The surface that this nanobody covers on its target, an MGMT family protein, is built from helices and their neighboring loops. It combines a hydrophobic patch of methionine, isoleucine, leucine and tryptophan with charged glutamates and lysines.

Target sequence: MSEKIAKKRPSKIAERGLSAKRGSPPESDSLYKRIYATVKKIPRGKVASYGQVARVAGLERHARMVGYALHALNEEDVERVPWQRVINAQGYISIRSNPMAAKIQRKLLEHEGIEFDHRDKVDFKKFGWKK

Starting nanobody: EVQLVESGGGVVQPGGSLRLSCAASGFPVSSYAMSWVRQAPGKGPEWVSSIFSSPSLIMYADSVKGRFTISRDNSKNTLYLQMNSLRPEDTALYYCAKDLTPGKEFVRSSQGTLVTVSS

Here is the predicted structure of the unmutated complex.
Amino acid sequence: MSEKIAKKRPSKIAERGLSAKRGSPPESDSLYKRIYATVKKIPRGKVASYGQVARVAGLERHARMVGYALHALNEEDVERVPWQRVINAQGYISIRSNPMAAKIQRKLLEHEGIEFDHRDKVDFKKFGWKK
Amino acid sequence: EVQLVESGGGVVQPGGSLRLSCAASGFPVSSYAMSWVRQAPGKGPEWVSSIFSSPSLIMYADSVKGRFTISRDNSKNTLYLQMNSLRPEDTALYYCAKDLTPGKEFVRSSQGTLVTVSS
């Protein structure tokens, strides 16, 4: 519409309210959805590193983006995306900003049959996703 | 508006039992992962137990497994924690939480209910 207006446009306040109400996705939402789709491919009982998820998602140089996407999981997706299956490349759970989520992650992985050694490390040779 | 109101705390002797309640409003407890969290004096918050909505899964911290039971009553929209064989180290402020997510630092949104276990 060439009418930039605002007409309709209703006031910026209305637009702002509508935008918040419609839950307009963040700019990175499509990249996050691609990361979530990749994480959903990790089989039950297997783990992947952040770098591996990034590579499989076509984001090879952006392993930090995987961490951001998992930290951005909302309440509706946190039970649908198996975020627990992503650990660091050294075999450790690395959610330090939320220590309670780290304990939940360990319990979810143990429920899937993942074993942690006495140093709380997962063996990628046994449990690593083969992608 | 989401609200969580805990009750049922009190003073008990070691070996005693308490049942905590968490009345929820603004959302159905059946649709979300719900957790109990406790915070002892001078300590950071500690995860106690979670009950997940899909698939239905119940998990406990090792320190309470076998002694505590999480449950919910969807008709009353209420989460419960049955605490048996209580020990002095269970002394804490207990509160419930809706969906502990990996990206959000825990922020208590309720007053909680105090459990004191002492002889």

Residues are numbered sequentially along each chain, without an antibody numbering scheme. All structures and effects on binding here are computed predictions rather than measurements. Each edit is made on the current lead, the best design so far, beginning with the starting nanobody.

## Design 1: Glu105Pro

Problem: The binder's Glu105 lies in CDR3, the third binding loop. What happens when a rigid proline replaces it?

Solution: Glu105Pro is predicted to leave binding about the same. Glutamate only grazes the target's Ser97, and proline makes no lasting contact, so there seems little to gain or lose. The edit is not kept.

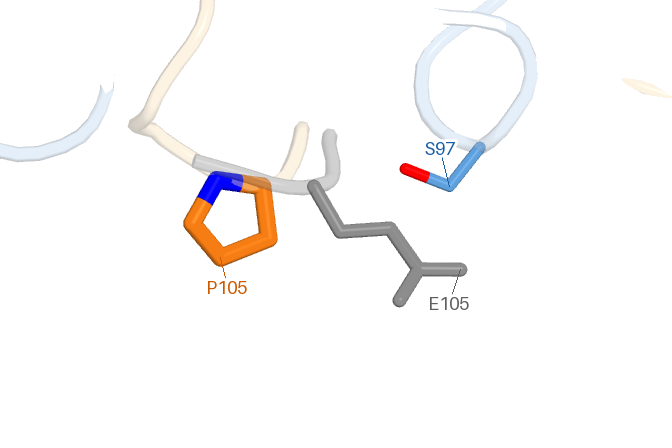
Glu105Pro near the target's Ser97, with the old side chain gray, the new one orange and the target blue. Here and below, any dashes link polar atoms that lie close in one sampled model; the text goes by what most predictions agree on, which may be fewer bonds.

## Design 2: Met59Asp

Problem: The binder's Met59, just past CDR2, rests against the target's Lys107 and Leu108. Does an acid suit these neighbors?

Solution: Met59Asp is predicted to weaken binding greatly and is dropped. No reliable pose emerges, so the new contacts are unknown. Pairing with lysine looks attractive, but stripping water from a short, charged side chain beside leucine may cost more than it returns.

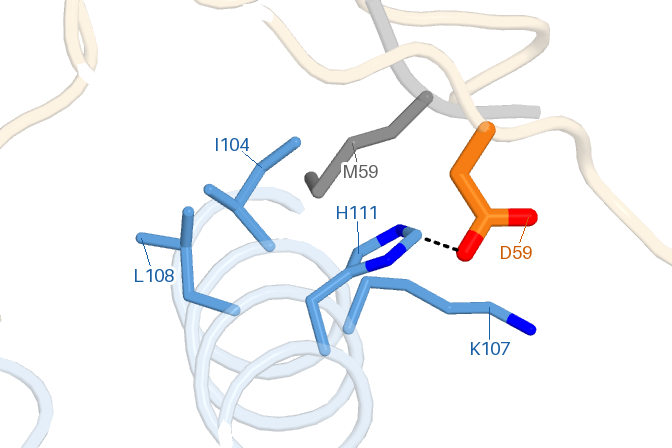
Met59Asp with the target's Ile104, Lys107, Leu108 and His111.

## Design 3: Ala33Lys

Problem: In CDR1, the binder's Ala33 hardly reaches the target's Glu79. How does a long, positive side chain fare?

Solution: Ala33Lys is predicted to weaken binding. Lysine makes a backbone hydrogen bond with Glu79 but no salt bridge, and the binder's Tyr32 loses its packing against the target's Glu75. The new charge may be poorly compensated, and the current lead stands.

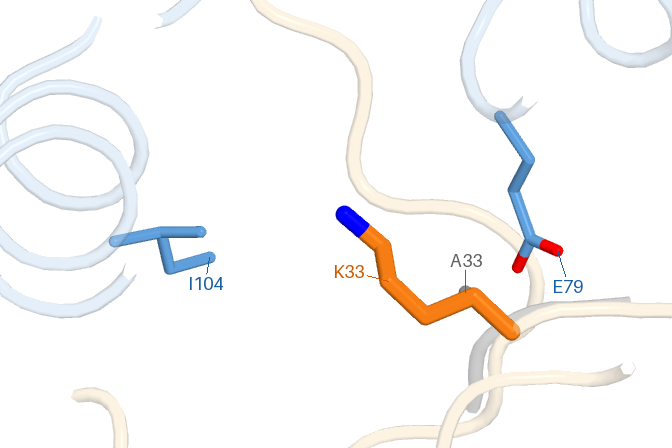
Ala33Lys beside the target's Glu79 and Ile104.

## Design 4: Met59Gln

Problem: What if the binder's Met59 becomes glutamine, which is similar in length and polar but uncharged?

Solution: Predicted binding hardly changes with Met59Gln, which is set aside. Glutamine still lies against the target's Lys107 but gives up Leu108, suggesting that this position can do without the leucine contact.

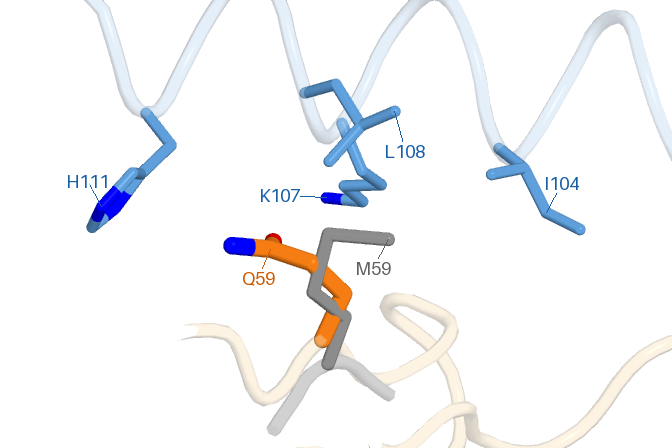
Met59Gln among the target's Ile104, Lys107, Leu108 and His111.

## Design 5: Ala33Ile

Problem: How does a branched hydrocarbon serve in place of the binder's Ala33, next to the target's Glu79?

Solution: Ala33Ile is predicted to strengthen binding, giving a new current lead. Isoleucine packs against Glu79, and the binder's Ser54 gains a backbone hydrogen bond to that same residue. These gains apparently outweigh a lost salt bridge between the binder's Lys98 and the target's Glu75. Even a glutamate offers carbon atoms to pack against.

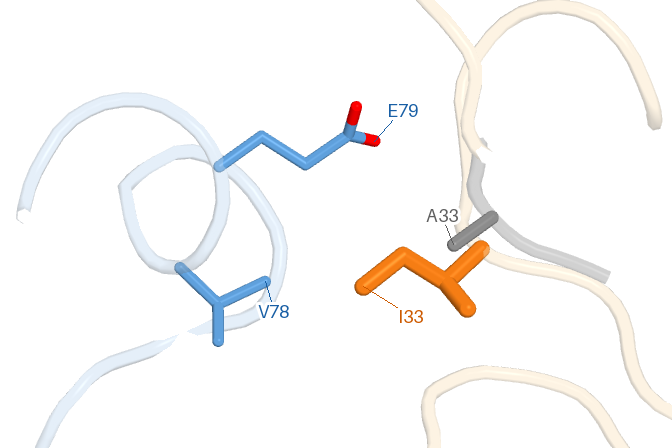
Ala33Ile with the target's Val78 and Glu79.

## Design 6: Lys104Arg

Problem: The binder's Lys104, in CDR3, forms a backbone hydrogen bond with the target's Asn98. What does arginine's broader charged group change?

Solution: Lys104Arg makes no clear difference to predicted binding. Arginine retains the hydrogen bond and forms a salt bridge with the target's Glu75, while the binder's Thr101 meets the target's Asn74. Salt bridges compete with water, which may explain the lack of benefit. Lysine stays.

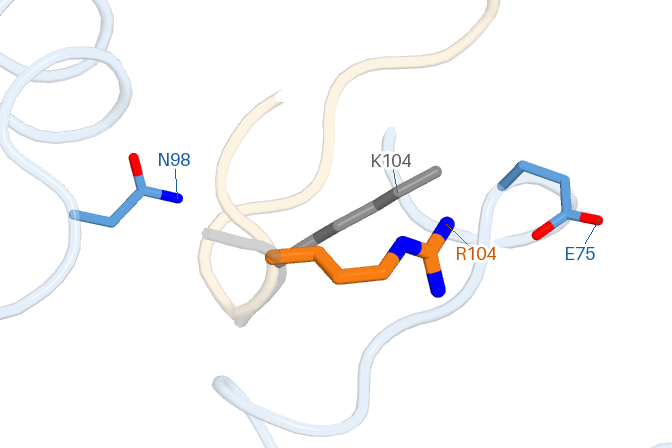
Lys104Arg near the target's Glu75 and Asn98.

## Design 7: Leu100Phe

Problem: In CDR3, the binder's Leu100 touches the target's Ile104. What follows from putting an aromatic ring here?

Solution: Leu100Phe is predicted to strengthen binding and joins Ala33Ile in the current lead. Phenylalanine keeps the Ile104 contact and also reaches the target's Val78, Trp83 and Ala101, probably filling a hydrophobic hollow more completely. Nearby, the binder's Phe106 gains the target's Ile104, its Thr101 trades the target's Val78 for Asn74, and its Tyr32 leaves the target's Glu75.

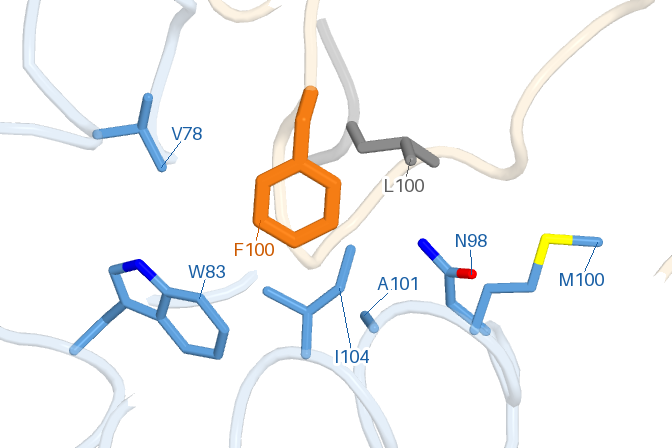
Leu100Phe among the target's Val78, Trp83, Ala101 and Ile104.

## Design 8: Phe52Ile

Problem: The binder's Phe52, in CDR2, lies against the target's Glu79 and Leu108. Can isoleucine do the same job?

Solution: Phe52Ile is predicted to weaken binding sharply, so phenylalanine remains. Isoleucine scarcely reaches either partner. The binder's Phe100 also loses the target's Val78, and its Pro102 loses a backbone hydrogen bond to the target's Asn98. Hydrophobicity alone seems insufficient without the ring's reach.

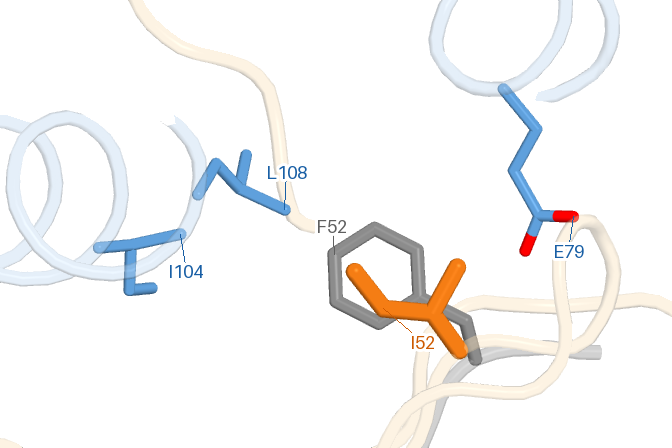
Phe52Ile with the target's Glu79, Ile104 and Leu108.

## Design 9: Ser53Gly

Problem: The binder's Ser53 makes both backbone and side-chain hydrogen bonds with the target's Glu79. How does CDR2 respond to glycine here?

Solution: A large loss of binding is predicted for Ser53Gly, and it is discarded. The complex cannot be modelled with confidence, leaving no contacts to compare. Glycine removes the hydroxyl and loosens the backbone, and either change could undermine the hold on Glu79.

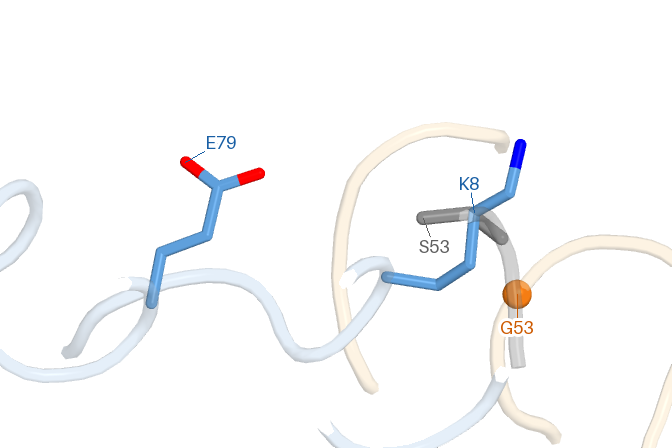
Ser53Gly with the target's Lys8 and Glu79.

## Design 10: Asp99Leu

Problem: The binder's Asp99, in CDR3, sits against the target's Glu75, bringing two negative charges together. What does neutral leucine do?

Solution: Asp99Leu is predicted to weaken binding and is not kept. Leucine still packs against Glu75 without the repulsion, and the binder's Met59 gains the target's His111. The contacts do not explain this result.

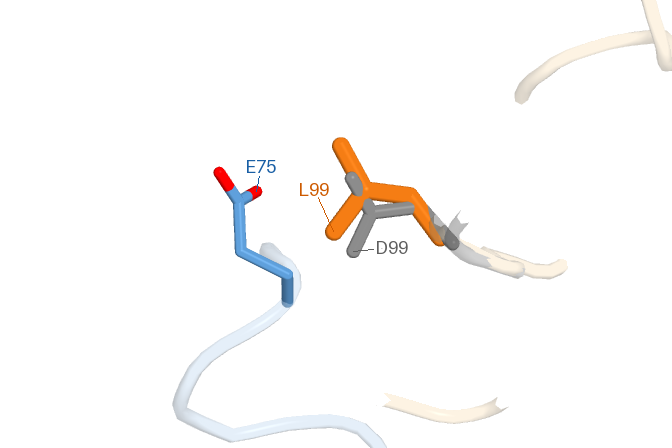
Asp99Leu beside the target's Glu75.

## Design 11: Ser54Asp

Problem: The side chain of the binder's Ser54, in CDR2, only brushes the target's Glu79. Does a negative charge matter here?

Solution: With Ser54Asp, predicted binding is essentially unchanged, and the current lead stands. Aspartate is just as peripheral, perhaps leaving its charge in water. New contacts from the binder's Leu57 and Met59 to the target's Leu108 and His111, respectively, bring no evident benefit.

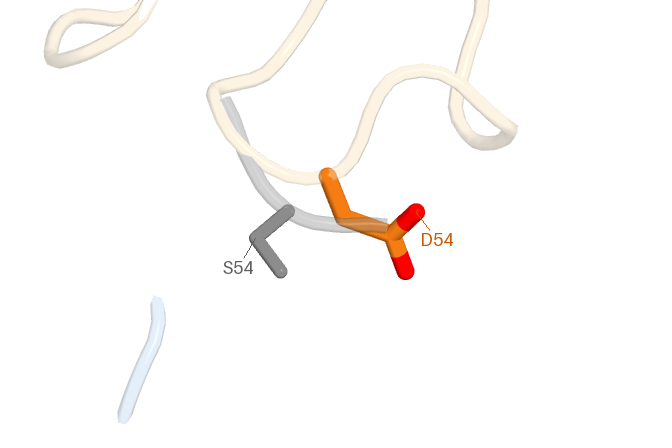
Ser54Asp, with the old binder laid onto the new pose and no target residue close enough to draw.

## Design 12: Phe100Tyr

Problem: The binder's Phe100 sits among nonpolar target residues. What is the effect of adding a hydroxyl to its ring?

Solution: Phe100Tyr is predicted to weaken binding severely. Tyrosine keeps the target's Trp83, Ala101 and Ile104 but loses Val78. The hydroxyl may crowd the hollow or be costly to bury there. Phenylalanine is retained.

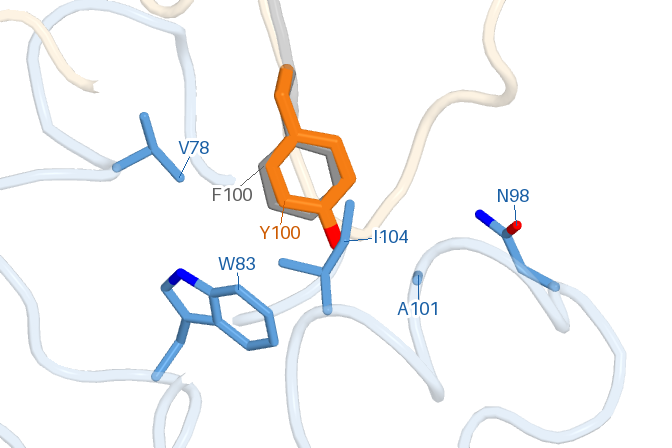
Phe100Tyr among the target's Val78, Trp83, Ala101 and Ile104.

## Design 13: Pro102Gly

Problem: The binder's Pro102 rests on the target's Trp83 and makes a backbone hydrogen bond with its Asn98. What does flexibility bring to this part of CDR3?

Solution: Predicted binding is far weaker with Pro102Gly, which is dropped. Glycine merely skims the target's Trp83 and Ala101, and the pose shifts. The binder's Phe100 exchanges the target's Val78, Trp83 and Ala101 for Met100, while the binder's Lys98 regains its salt bridge to the target's Glu75. Proline probably both packs and holds the loop so that Phe100 stays seated.

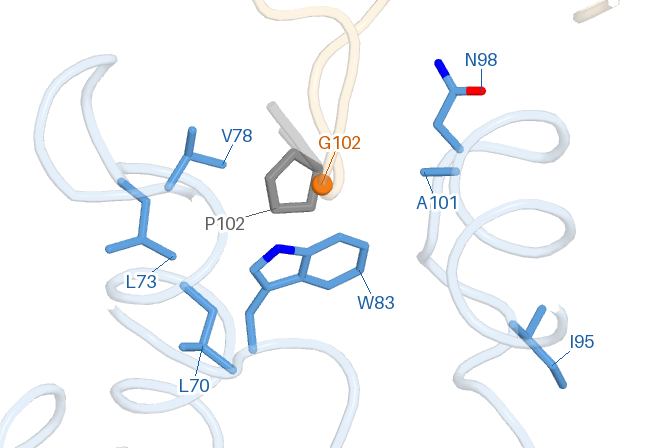
Pro102Gly with the target's Val78, Trp83, Asn98 and Ala101.

## Design 14: Asp99Lys

Problem: Suppose the charge of the binder's Asp99 is reversed, opposite the target's Glu75. What should we expect?

Solution: Asp99Lys is predicted to weaken binding, so aspartate stays. Lysine packs against Glu75 and forms a salt bridge with it, and the binder's Tyr32 touches that glutamate again, none of which accounts for the loss. Since leucine also fares worse, aspartate may help shape the loop.

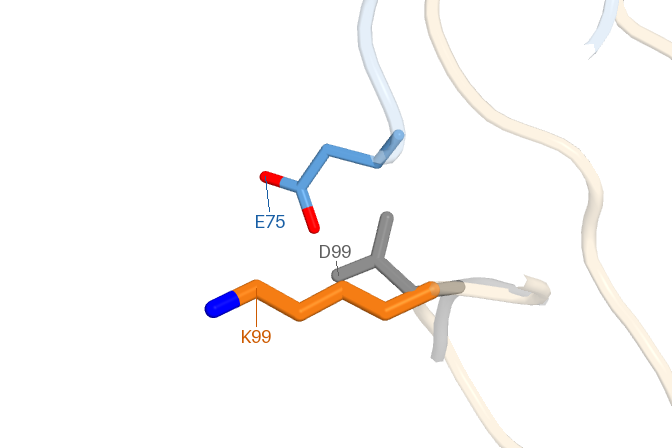
Asp99Lys next to the target's Glu75.

## Design 15: Met59Val

Problem: How does a short, branched valine compare with the binder's Met59 beside the target's Lys107 and Leu108?

Solution: Met59Val is predicted to strengthen binding and is carried forward. Valine keeps only Lys107, while the binder's Leu57 takes up the contact with Leu108. Glutamine also gives up Leu108 but brings no gain, so valine's compact shape, well suited to a beta strand, may be what helps.

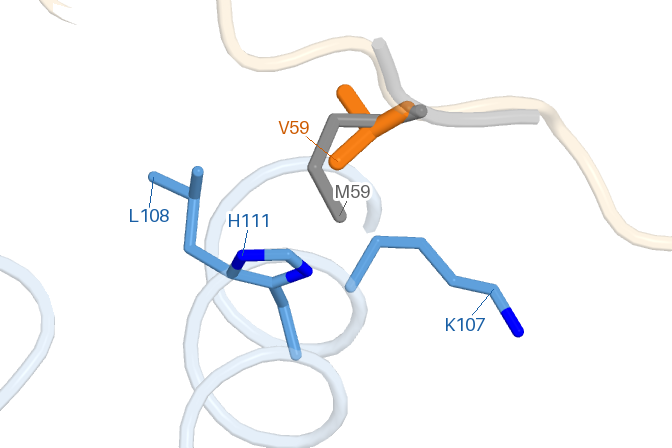
Met59Val with the target's Lys107, Leu108 and His111.

## What this target wants

The best design overall is Ala33Ile + Met59Val + Leu100Phe. It is predicted to bind far more strongly than the starting nanobody, with a confidently modelled interface.

Final sequence: EVQLVESGGGVVQPGGSLRLSCAASGFPVSSYIMSWVRQAPGKGPEWVSSIFSSPSLIVYADSVKGRFTISRDNSKNTLYLQMNSLRPEDTALYYCAKDFTPGKEFVRSSQGTLVTVSS

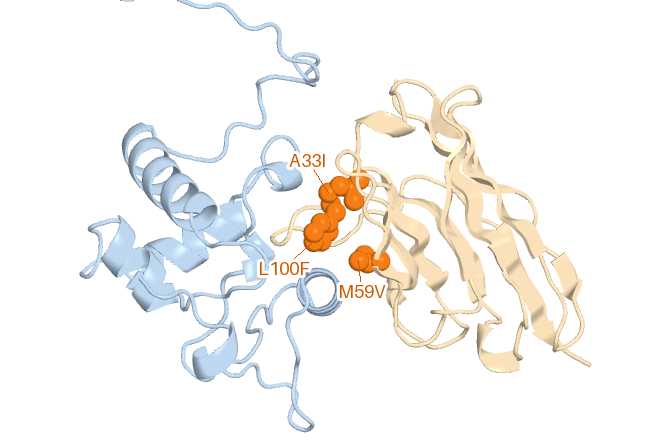
The final complex, with the target pale blue, the binder pale orange and the side chains of Ala33Ile + Met59Val + Leu100Phe as orange spheres.

The predictions favor well-fitted nonpolar side chains on the hydrophobic patch. Phenylalanine at binder position 100 reaches the target's Val78, Trp83, Ala101 and Ile104, apparently supported by the binder's Pro102. The binder's Val37, Pro45, Trp47 and Phe106 surround the target's Met100, although no edit tests them.

Around the target's Glu79, the favored binder combines packing from Ile33 and an aromatic Phe52 with hydrogen bonds from Ser53. Beside the target's Lys107, which pairs with the binder's Asp62, compact valine is preferred at binder position 59. The binder's Asp99 is best retained despite its acidic neighbor, while its positions 54, 104 and 105 tolerate the edits tried.

The predictions argue against glycine at binder positions 53 and 102, losing the ring at 52, adding a hydroxyl at 100, and choosing a charge at 33, 59 or 99 simply because an opposite charge lies nearby on the target.